# Side-chain replacements in a minibinder against a DUF4440 domain-containing protein

The target was a DUF4440 domain-containing protein.

Target sequence: MKKIILGLFLAIAGTQWSAAQNSTADQEIIKLSREKWRWMADKNVAVLDSLFDEKSMFVHMGGSWGKQRELETIKSGGIWYKKADIHEVSVKVINNTAILLNRIDLLAVVGGNEVTNPFMVTEIYVKQNGNWKLGVLSFTRLLTPSGR

Starting binder sequence: SEKEKIAQELLDQIEALIDEFRQNTMNHEIVKRIVEEMLPLLFQLSDKLGLLTEKQQKQLRNWRDFVANKGPDNEQLVMGAMVLESIVDEVYAQ

Predicted starting complex, target first:
């Protein structure tokens, strides 16, 4: 009886430590995504340049483009990603690829006007030389309850 | 009332433009035309009918000036059209 109880305790403890280690990559990506939104809001293009992979792609409702144009847009404030209110986050890590979904309300400034829109945002990170780099940022506008 | 009839006719034209915008968000020439056509209709709701708040009037002026002076890209036009759509929704809620 006591030997069986001790064996079960050790197995439970081992499972908990393994599960914590397995979730470390998830927490790194969640933190990095939160920091990315802050760096975009602050127009910190130097840090974003190091985060964005050279082949990164940015998908918007009105077009898609690469790293250089997104950095120029952020730097100039052509679209100012002023505040991302993050409501839900999920992450799946598959080898060296991390797929993050975050449901946000994005407060943006365009043409001198603030506009807030709900998005599901897909972020794809690739681990390269020990560092996570952003490969895709894709905005899916969520439908609003409109009487139209 | 005559004012209500004029307002509804303007809103019907604006709604047709919004419907076309939603089908063509990736087409810069179409989105640009839609925004250019929608702006004067929205100014008529304000100037002739008094249906817009001071905040909404400022939003229209900011957008008009931006379109005229900077030549927005298509994503900026799409985001601006969503501001205009929001103004229309607010008018219906009055």
């Amino acid at each position: 009886m006591k030997k069986i109880i001790l064996g079960l305790f050790l197995a439970i403890a081992g499972t908990q430590w393994s599960a914590a280690q397995n979730s470390t990559a998830d927490q790194e990506i969640i933190k990095l995504s939160r920091e990315k939104w802050r760096w975009m809001a602050d127009k910190n293009v130097a840090v974003l340049d190091s985060l964005f992979d050279e082949k990164s792609m940015f998908v918007h409702m009105g077009g898609s483009w690469g790293k250089q144009r997104e950095l120029e847009t952020i730097k100039s404030g052509g679209i100012w990603y002023k505040k991302a209110d993050i409501h839900e986050v999920s992450v799946k890590v598959i080898n060296n690829t991390a797929i993050l979904l975050n449901r946000i309300d994005l407060l943006a400034v365009v043409g001198g006007n603030e506009v807030t829109n709900p998005f599901m945002v897909t972020e794809i990170y690739v681990k390269q030389n020990g560092n996570w780099k952003l490969g895709v940022l894709s905005f899916t506008r969520l439908l609003t309850p409109s009487g139209r | 009332s005559e004012k209500e009839k004029i307002a509804q006719e303007l809103l019907d034209q604006i709604e047709a433009l919004i419907d076309e915008f939603r089908q063509n968000t990736m087409n810069h020439e179409i989105v640009k035309r839609i925004v250019e056509e929608m702006l004067p209709l929205l100014f008529q709701l304000s100037d002739k009918l008094g249906l817009l708040t001071e905040k909404q009037q400022k939003q229209l002026r900011n957008w008009r000036d931006f379109v005229a002076n900077k030549g927005p890209d298509n994503e900026q036009l799409v985001m601006g059209a969503m501001v205009l759509e929001s103004i229309v929704d607010e008018v219906y809620a009055q």

All structures and effects on binding reported here were computed, not measured.

## Trial 1

Two loop replacements in the starting binder, Met26 to Gln and Gly71 to Lys, strengthened the modelled interaction. Met26 had rested against target Gly62 and Gly63, whereas Gln26 met only Gly62. Position 71 made no lasting contact in either form. A polar amide may suit the target's exposed backbone, but neither replacement was tested alone. This variant became the template, the design on which further replacements were made.

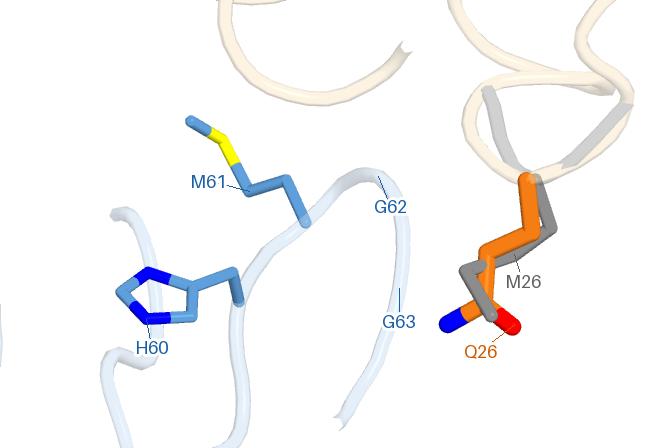
Met26 (gray, old) to Gln (orange, new), beside target His60 through Gly63 (blue). In every panel, a dashed line is a polar contact in that particular model; some don't hold up in repeat predictions, and the text doesn't count them.

## Trial 2

Changing Asn74 to Thr and Glu75 to Met in binder helix 4 made the modelled interaction weaker than the template's. Met75 still lay against target His60, Trp65 and Ile79, but the hydrogen bonds from both positions to the target's Gly62 backbone disappeared, as did that from Glu75 to Met61. Nonpolar contact apparently could not compensate.

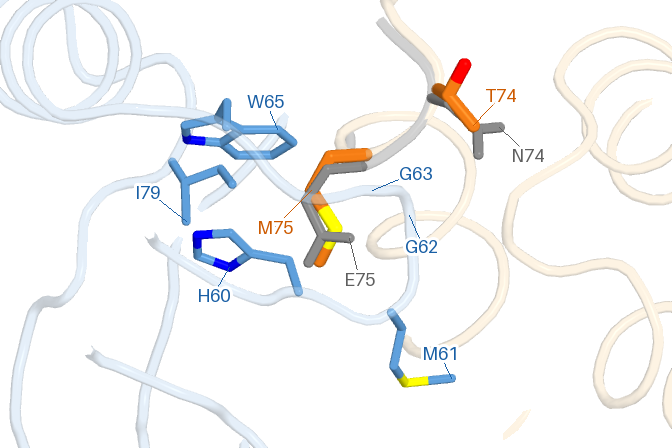
Asn74 to Thr and Glu75 to Met, near target Met61, Gly62, Trp65 and Ile79.

## Trial 3

With Trp63 to Met in binder helix 3, the modelled interaction became much stronger, and the replacement joined the template. Tryptophan had only grazed target Val110 and Asn113, and methionine only grazed Asn113. Elsewhere, binder Phe66 gained contact with target Val110, Gln76 with target Ile79, and Arg22 with the target's Arg148 backbone, although Asn62 lost a hydrogen bond to target Gly112. Removing the bulky indole may have let neighbouring residues settle closer.

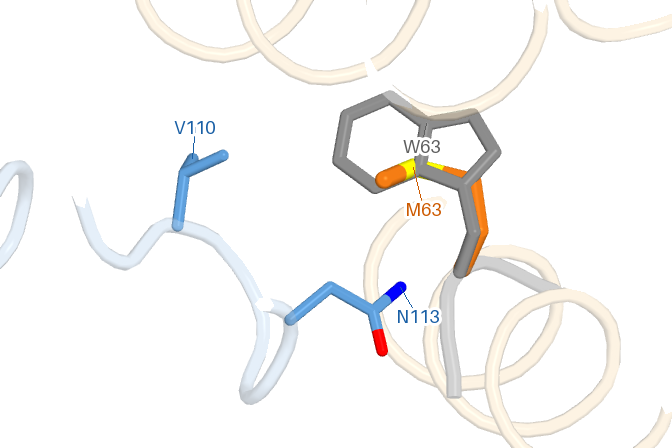
Trp63 to Met, beside target Val110 and Asn113.

## Trial 4

Thr25 to Tyr in a binder loop and Gln59 to His in helix 3 together weakened the modelled interaction greatly. Tyr25 still touched target Met61 but lacked threonine's hydrogen bond to its backbone, while His59 preserved the contacts with target Asn113. Binder Arg22 also lost its hydrogen bond to target Arg148. Either new ring might have fitted poorly.

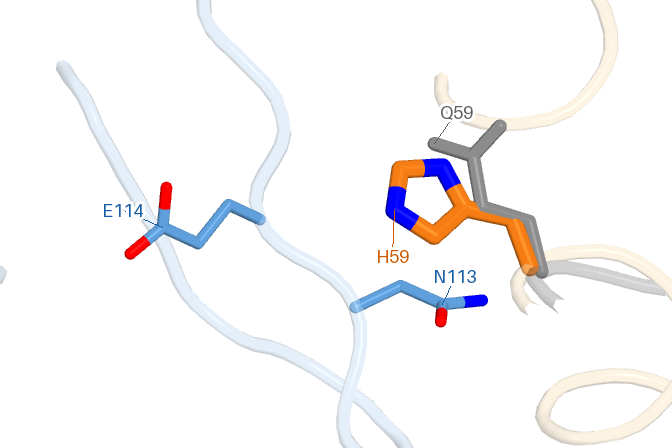
Gln59 to His, with target Asn113 and Glu114.

## Trial 5

Gln26 to Phe in a binder loop, combined with Phe66 to Ser in helix 3, gave a far weaker modelled interaction. In the template, Gln26 skimmed target His60 through Gly63, and Phe66 covered target Val110 and Gly111. The variant could not be placed reliably on the target, so crowding at position 26 and lost hydrophobic contact at 66 remained conjectures.

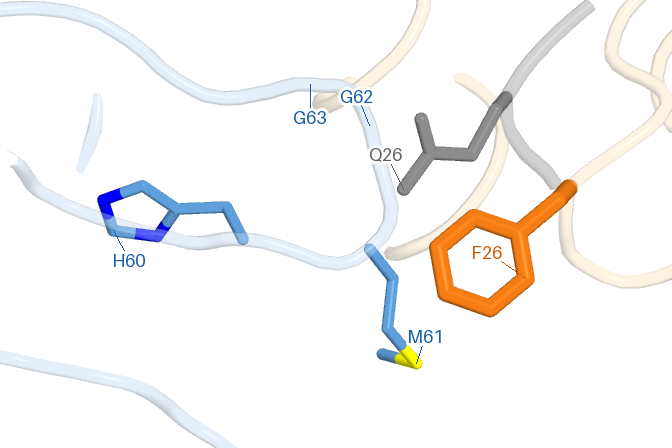
Gln26 to Phe, with target His60 through Gly63.

## Trial 6

After Thr25 to Met in a binder loop and Arg64 to Lys in helix 3, the modelled interaction was essentially unchanged, and the template was kept. Met25 gave up the hydrogen bond to target Met61 and only brushed that loop, while neither residue at 64 engaged the target steadily. That bond thus seemed dispensable, perhaps offset by new contacts from binder Asn62, Asn74 and Glu75.

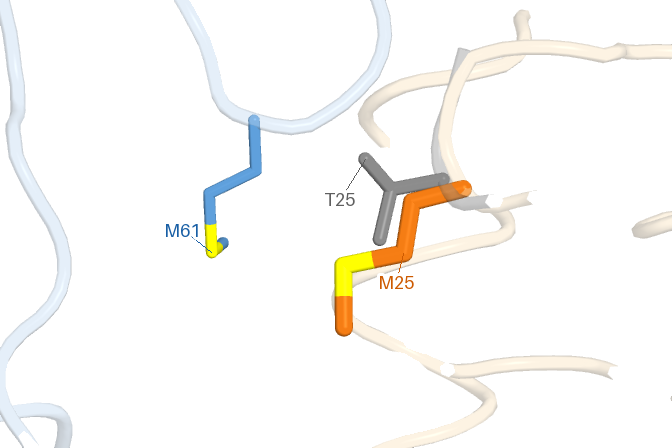
Thr25 to Met, beside target Met61.

## Trial 7

Arg22 to Tyr in binder helix 1 and Met82 to Gln in helix 4 left the modelled interaction about the same and were not adopted. Tyr22 removed a positive charge near target Arg141 and Arg148 but lost the hydrogen bond to the latter. Gln82 stayed against target Met61, traded Arg141 for Val115, and hydrogen-bonded to Asn117. Gains and losses may have cancelled.

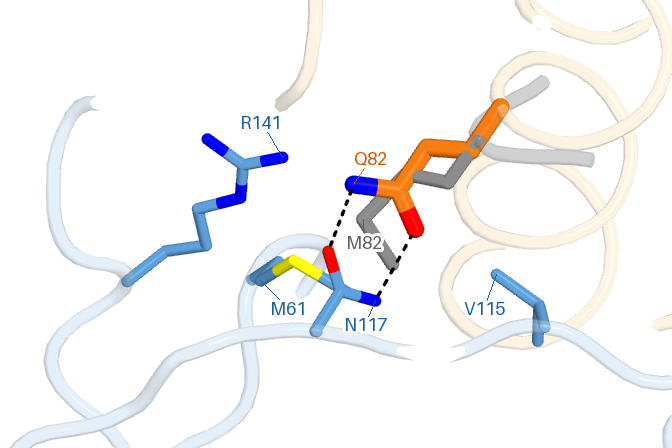
Met82 to Gln, among target Met61, Val115, Asn117 and Arg141.

## Trial 8

The single loop replacement Gln26 to Val made the binder's modelled interaction much weaker. Glutamine had lightly touched target His60 through Gly63, and valine did much the same from Met61 onward, so the contacts did not explain the large effect. A β-branched side chain may have strained the binder's loop.

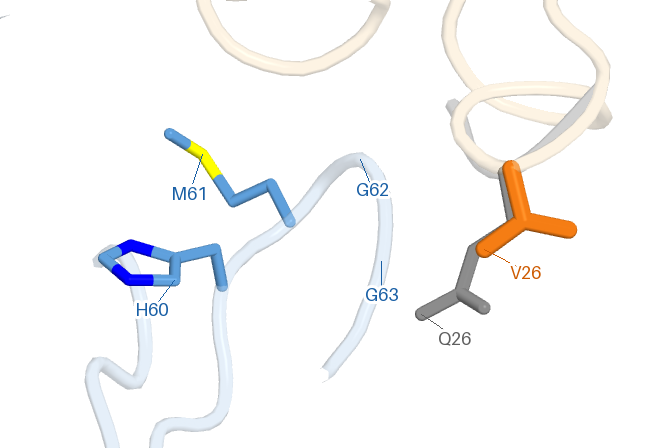
Gln26 to Val, near target His60 through Gly63.

## Trial 9

Glu75 to Leu in binder helix 4 weakened the modelled interaction. Leucine maintained contact with target His60, Trp65 and Ile79, but its side chain could not hydrogen-bond to the backbone of Met61 and Gly62. As with methionine, the result suggested that this site needed the carboxylate as well as a carbon chain.

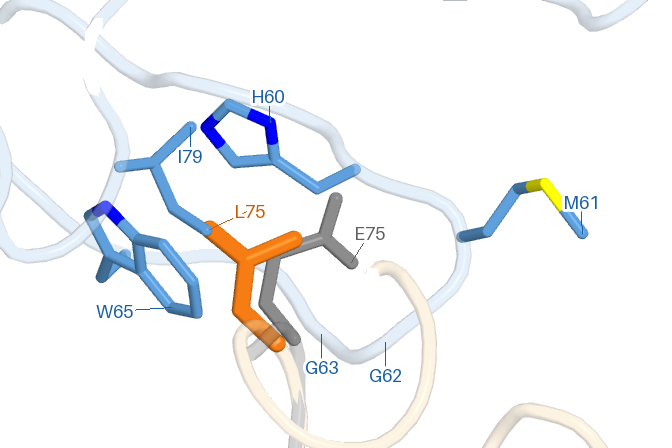
Glu75 to Leu, with target His60, Met61, Gly62, Trp65 and Ile79.

## Trial 10

When binder helix 4 carried Val83 to Arg and Asp89 to Trp, the modelled interaction grew weaker. Arg83 kept valine's contact with target Val115 but not with Asn113. Trp89 leaned on target Arg148 where aspartate had formed a salt bridge, and binder Glu15 and Arg22 lost contacts with that arginine. Either the missing charge pair or the long cationic side chain at 83 could have been responsible.

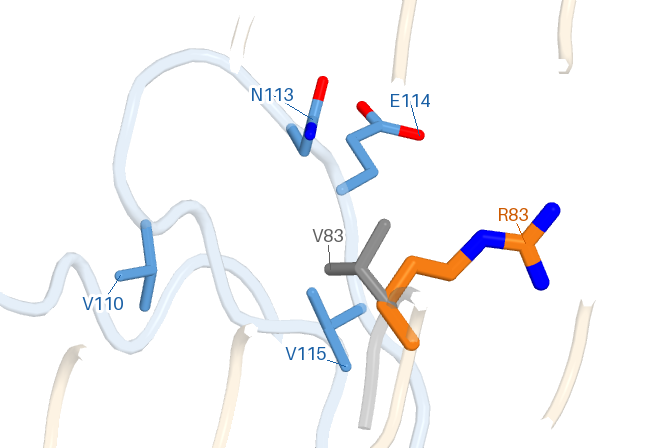
Val83 to Arg, near target Val110, Asn113 and Val115.

## Trial 11

Pairing Glu15 to Asp in binder helix 1 with Val83 to Glu in helix 4 produced a weaker modelled interaction. Simple contacts became polar bonds: Asp15 formed a salt bridge with target Arg148, and Glu83 a hydrogen bond with target Asn113. These were possibly outweighed by placing a charge against hydrophobic target Val115, or by losing binder Arg22's hydrogen bond to Arg148.

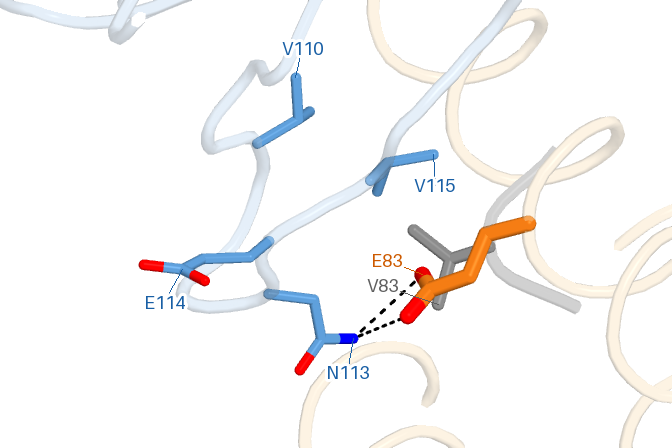
Val83 to Glu, near target Val110, Asn113 and Val115.

## Trial 12

Arg22 to Tyr in binder helix 1 and Glu85 to Trp in helix 4 made no appreciable difference to the modelled interaction, so the template stood. Tyr22 retained the hydrogen bond to the target's Arg148 backbone and reached Met61. Trp85 lost the salt bridge to target Arg141 and scarcely met Arg148. Relief of charge repulsion at position 22 may have balanced that loss.

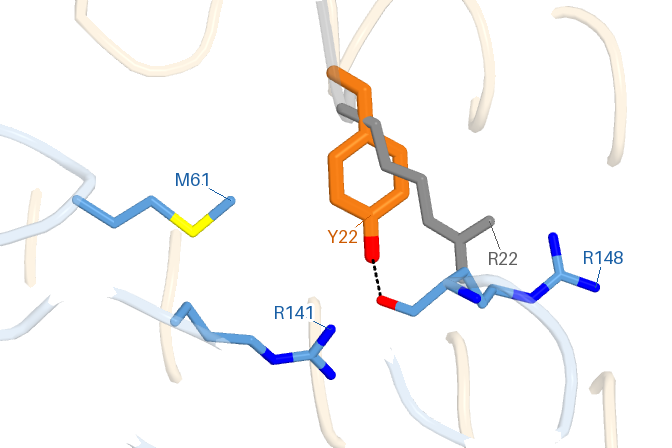
Arg22 to Tyr, with target Met61, Arg141 and Arg148.

## Trial 13

Shortening Gln76 to Ser in binder helix 4 weakened the modelled interaction. Glutamine had hydrogen-bonded to the target's Gly78 backbone and lain against Gly78, Ile79 and Val110. Serine made only marginal contact there, probably because it was too short to span the gap.

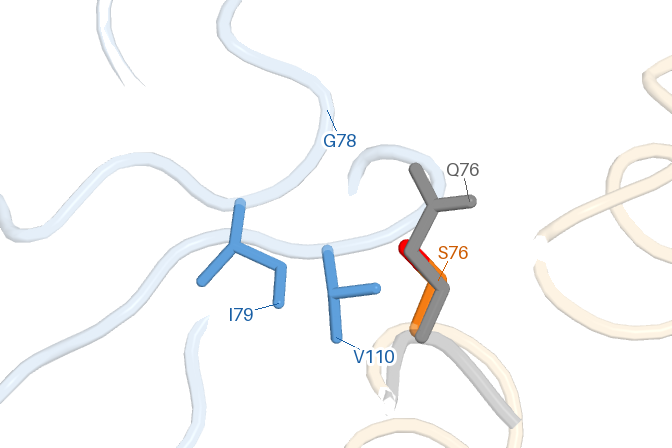
Gln76 to Ser, facing target Gly78, Ile79 and Val110.

## Trial 14

With Glu75 to Thr in binder helix 4, the modelled interaction was weaker. Threonine still met target His60 and Trp65 but lost Ile79 and the hydrogen bonds to Met61 and Gly62. Polarity without glutamate's reach and charge appeared insufficient.

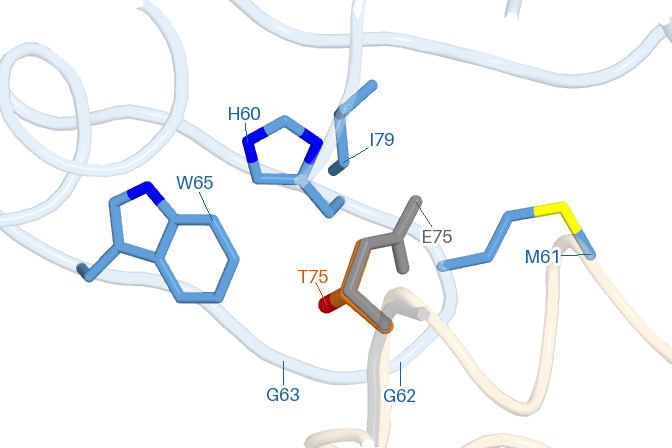
Glu75 to Thr, with target His60, Met61, Gly62, Trp65 and Ile79.

## Trial 15

Thr25 to Met in a binder loop and Gln76 to Glu in helix 4 left the modelled interaction weaker. Met25 again lost the hydrogen bond to target Met61. Glu76 occupied glutamine's site but no longer bonded to the target's Gly78 backbone. Because Met25 had been tolerated in trial 6, the likelier cause was glutamate, which lacks the amide's hydrogen-bond donor.

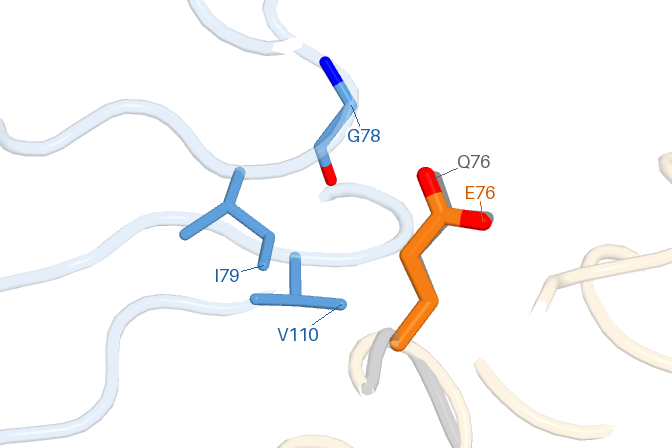
Gln76 to Glu, facing target Gly78, Ile79 and Val110.

## Trial 16

Introducing Arg22 to Glu in binder helix 1 and Val83 to Phe in helix 4 weakened the modelled interaction. Despite its complementary charge, Glu22 lost arginine's hold on target Arg148 and formed no stable contact. Phe83, like valine, touched target Asn113 and Val115. The cost could have come from the lost contacts or the larger side chain at 83.

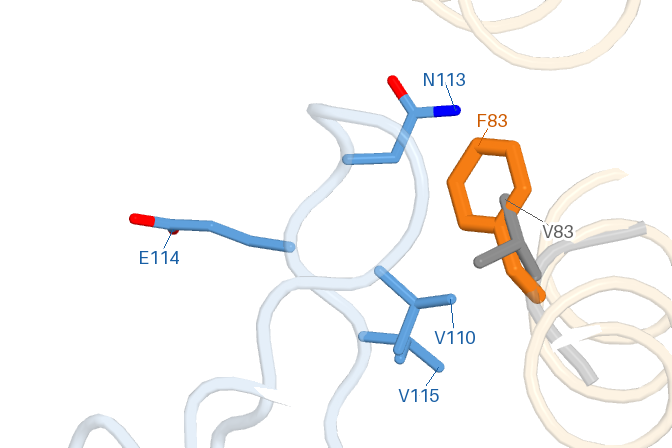
Val83 to Phe, near target Val110, Asn113 and Val115.

## Final design and predicted preferences

The best design was the template from trial 3, carrying Met26 to Gln, Trp63 to Met and Gly71 to Lys. Its modelled interaction was much stronger than the starting binder's, and its interface was predicted with confidence.

Final binder sequence: SEKEKIAQELLDQIEALIDEFRQNTQNHEIVKRIVEEMLPLLFQLSDKLGLLTEKQQKQLRNMRDFVANKKPDNEQLVMGAMVLESIVDEVYAQ

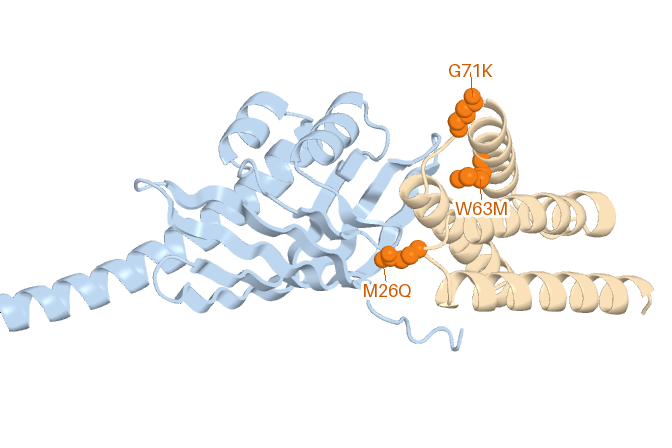
The final complex, with the target pale blue, the binder pale orange and the replaced side chains as orange spheres.

Binder helix 4 carried most of the interface, and the predictions favored polar side chains there long enough to reach the target's backbone: Glu75 for Met61 and Gly62, and Gln76 for Gly78. Around them, hydrophobic binder residues Phe66, Val78, Met79, Met82 and Val83 covered target Met61, Ile79, Val110 and Val115. Binder Glu85 and Asp89 paired with target Arg141 and Arg148, though positions 82 and 85 tolerated change alongside Tyr22.

At the binder's rim, the predictions favored methionine over tryptophan at 63 and glutamine over valine at 26, although these residues hardly touched the target. They disfavored nonpolar or short side chains at 75 and loss of the amide at 76. Charged or bulky residues at 83, and aromatic ones at 25 or 26, also fared poorly, but were only tested alongside other replacements.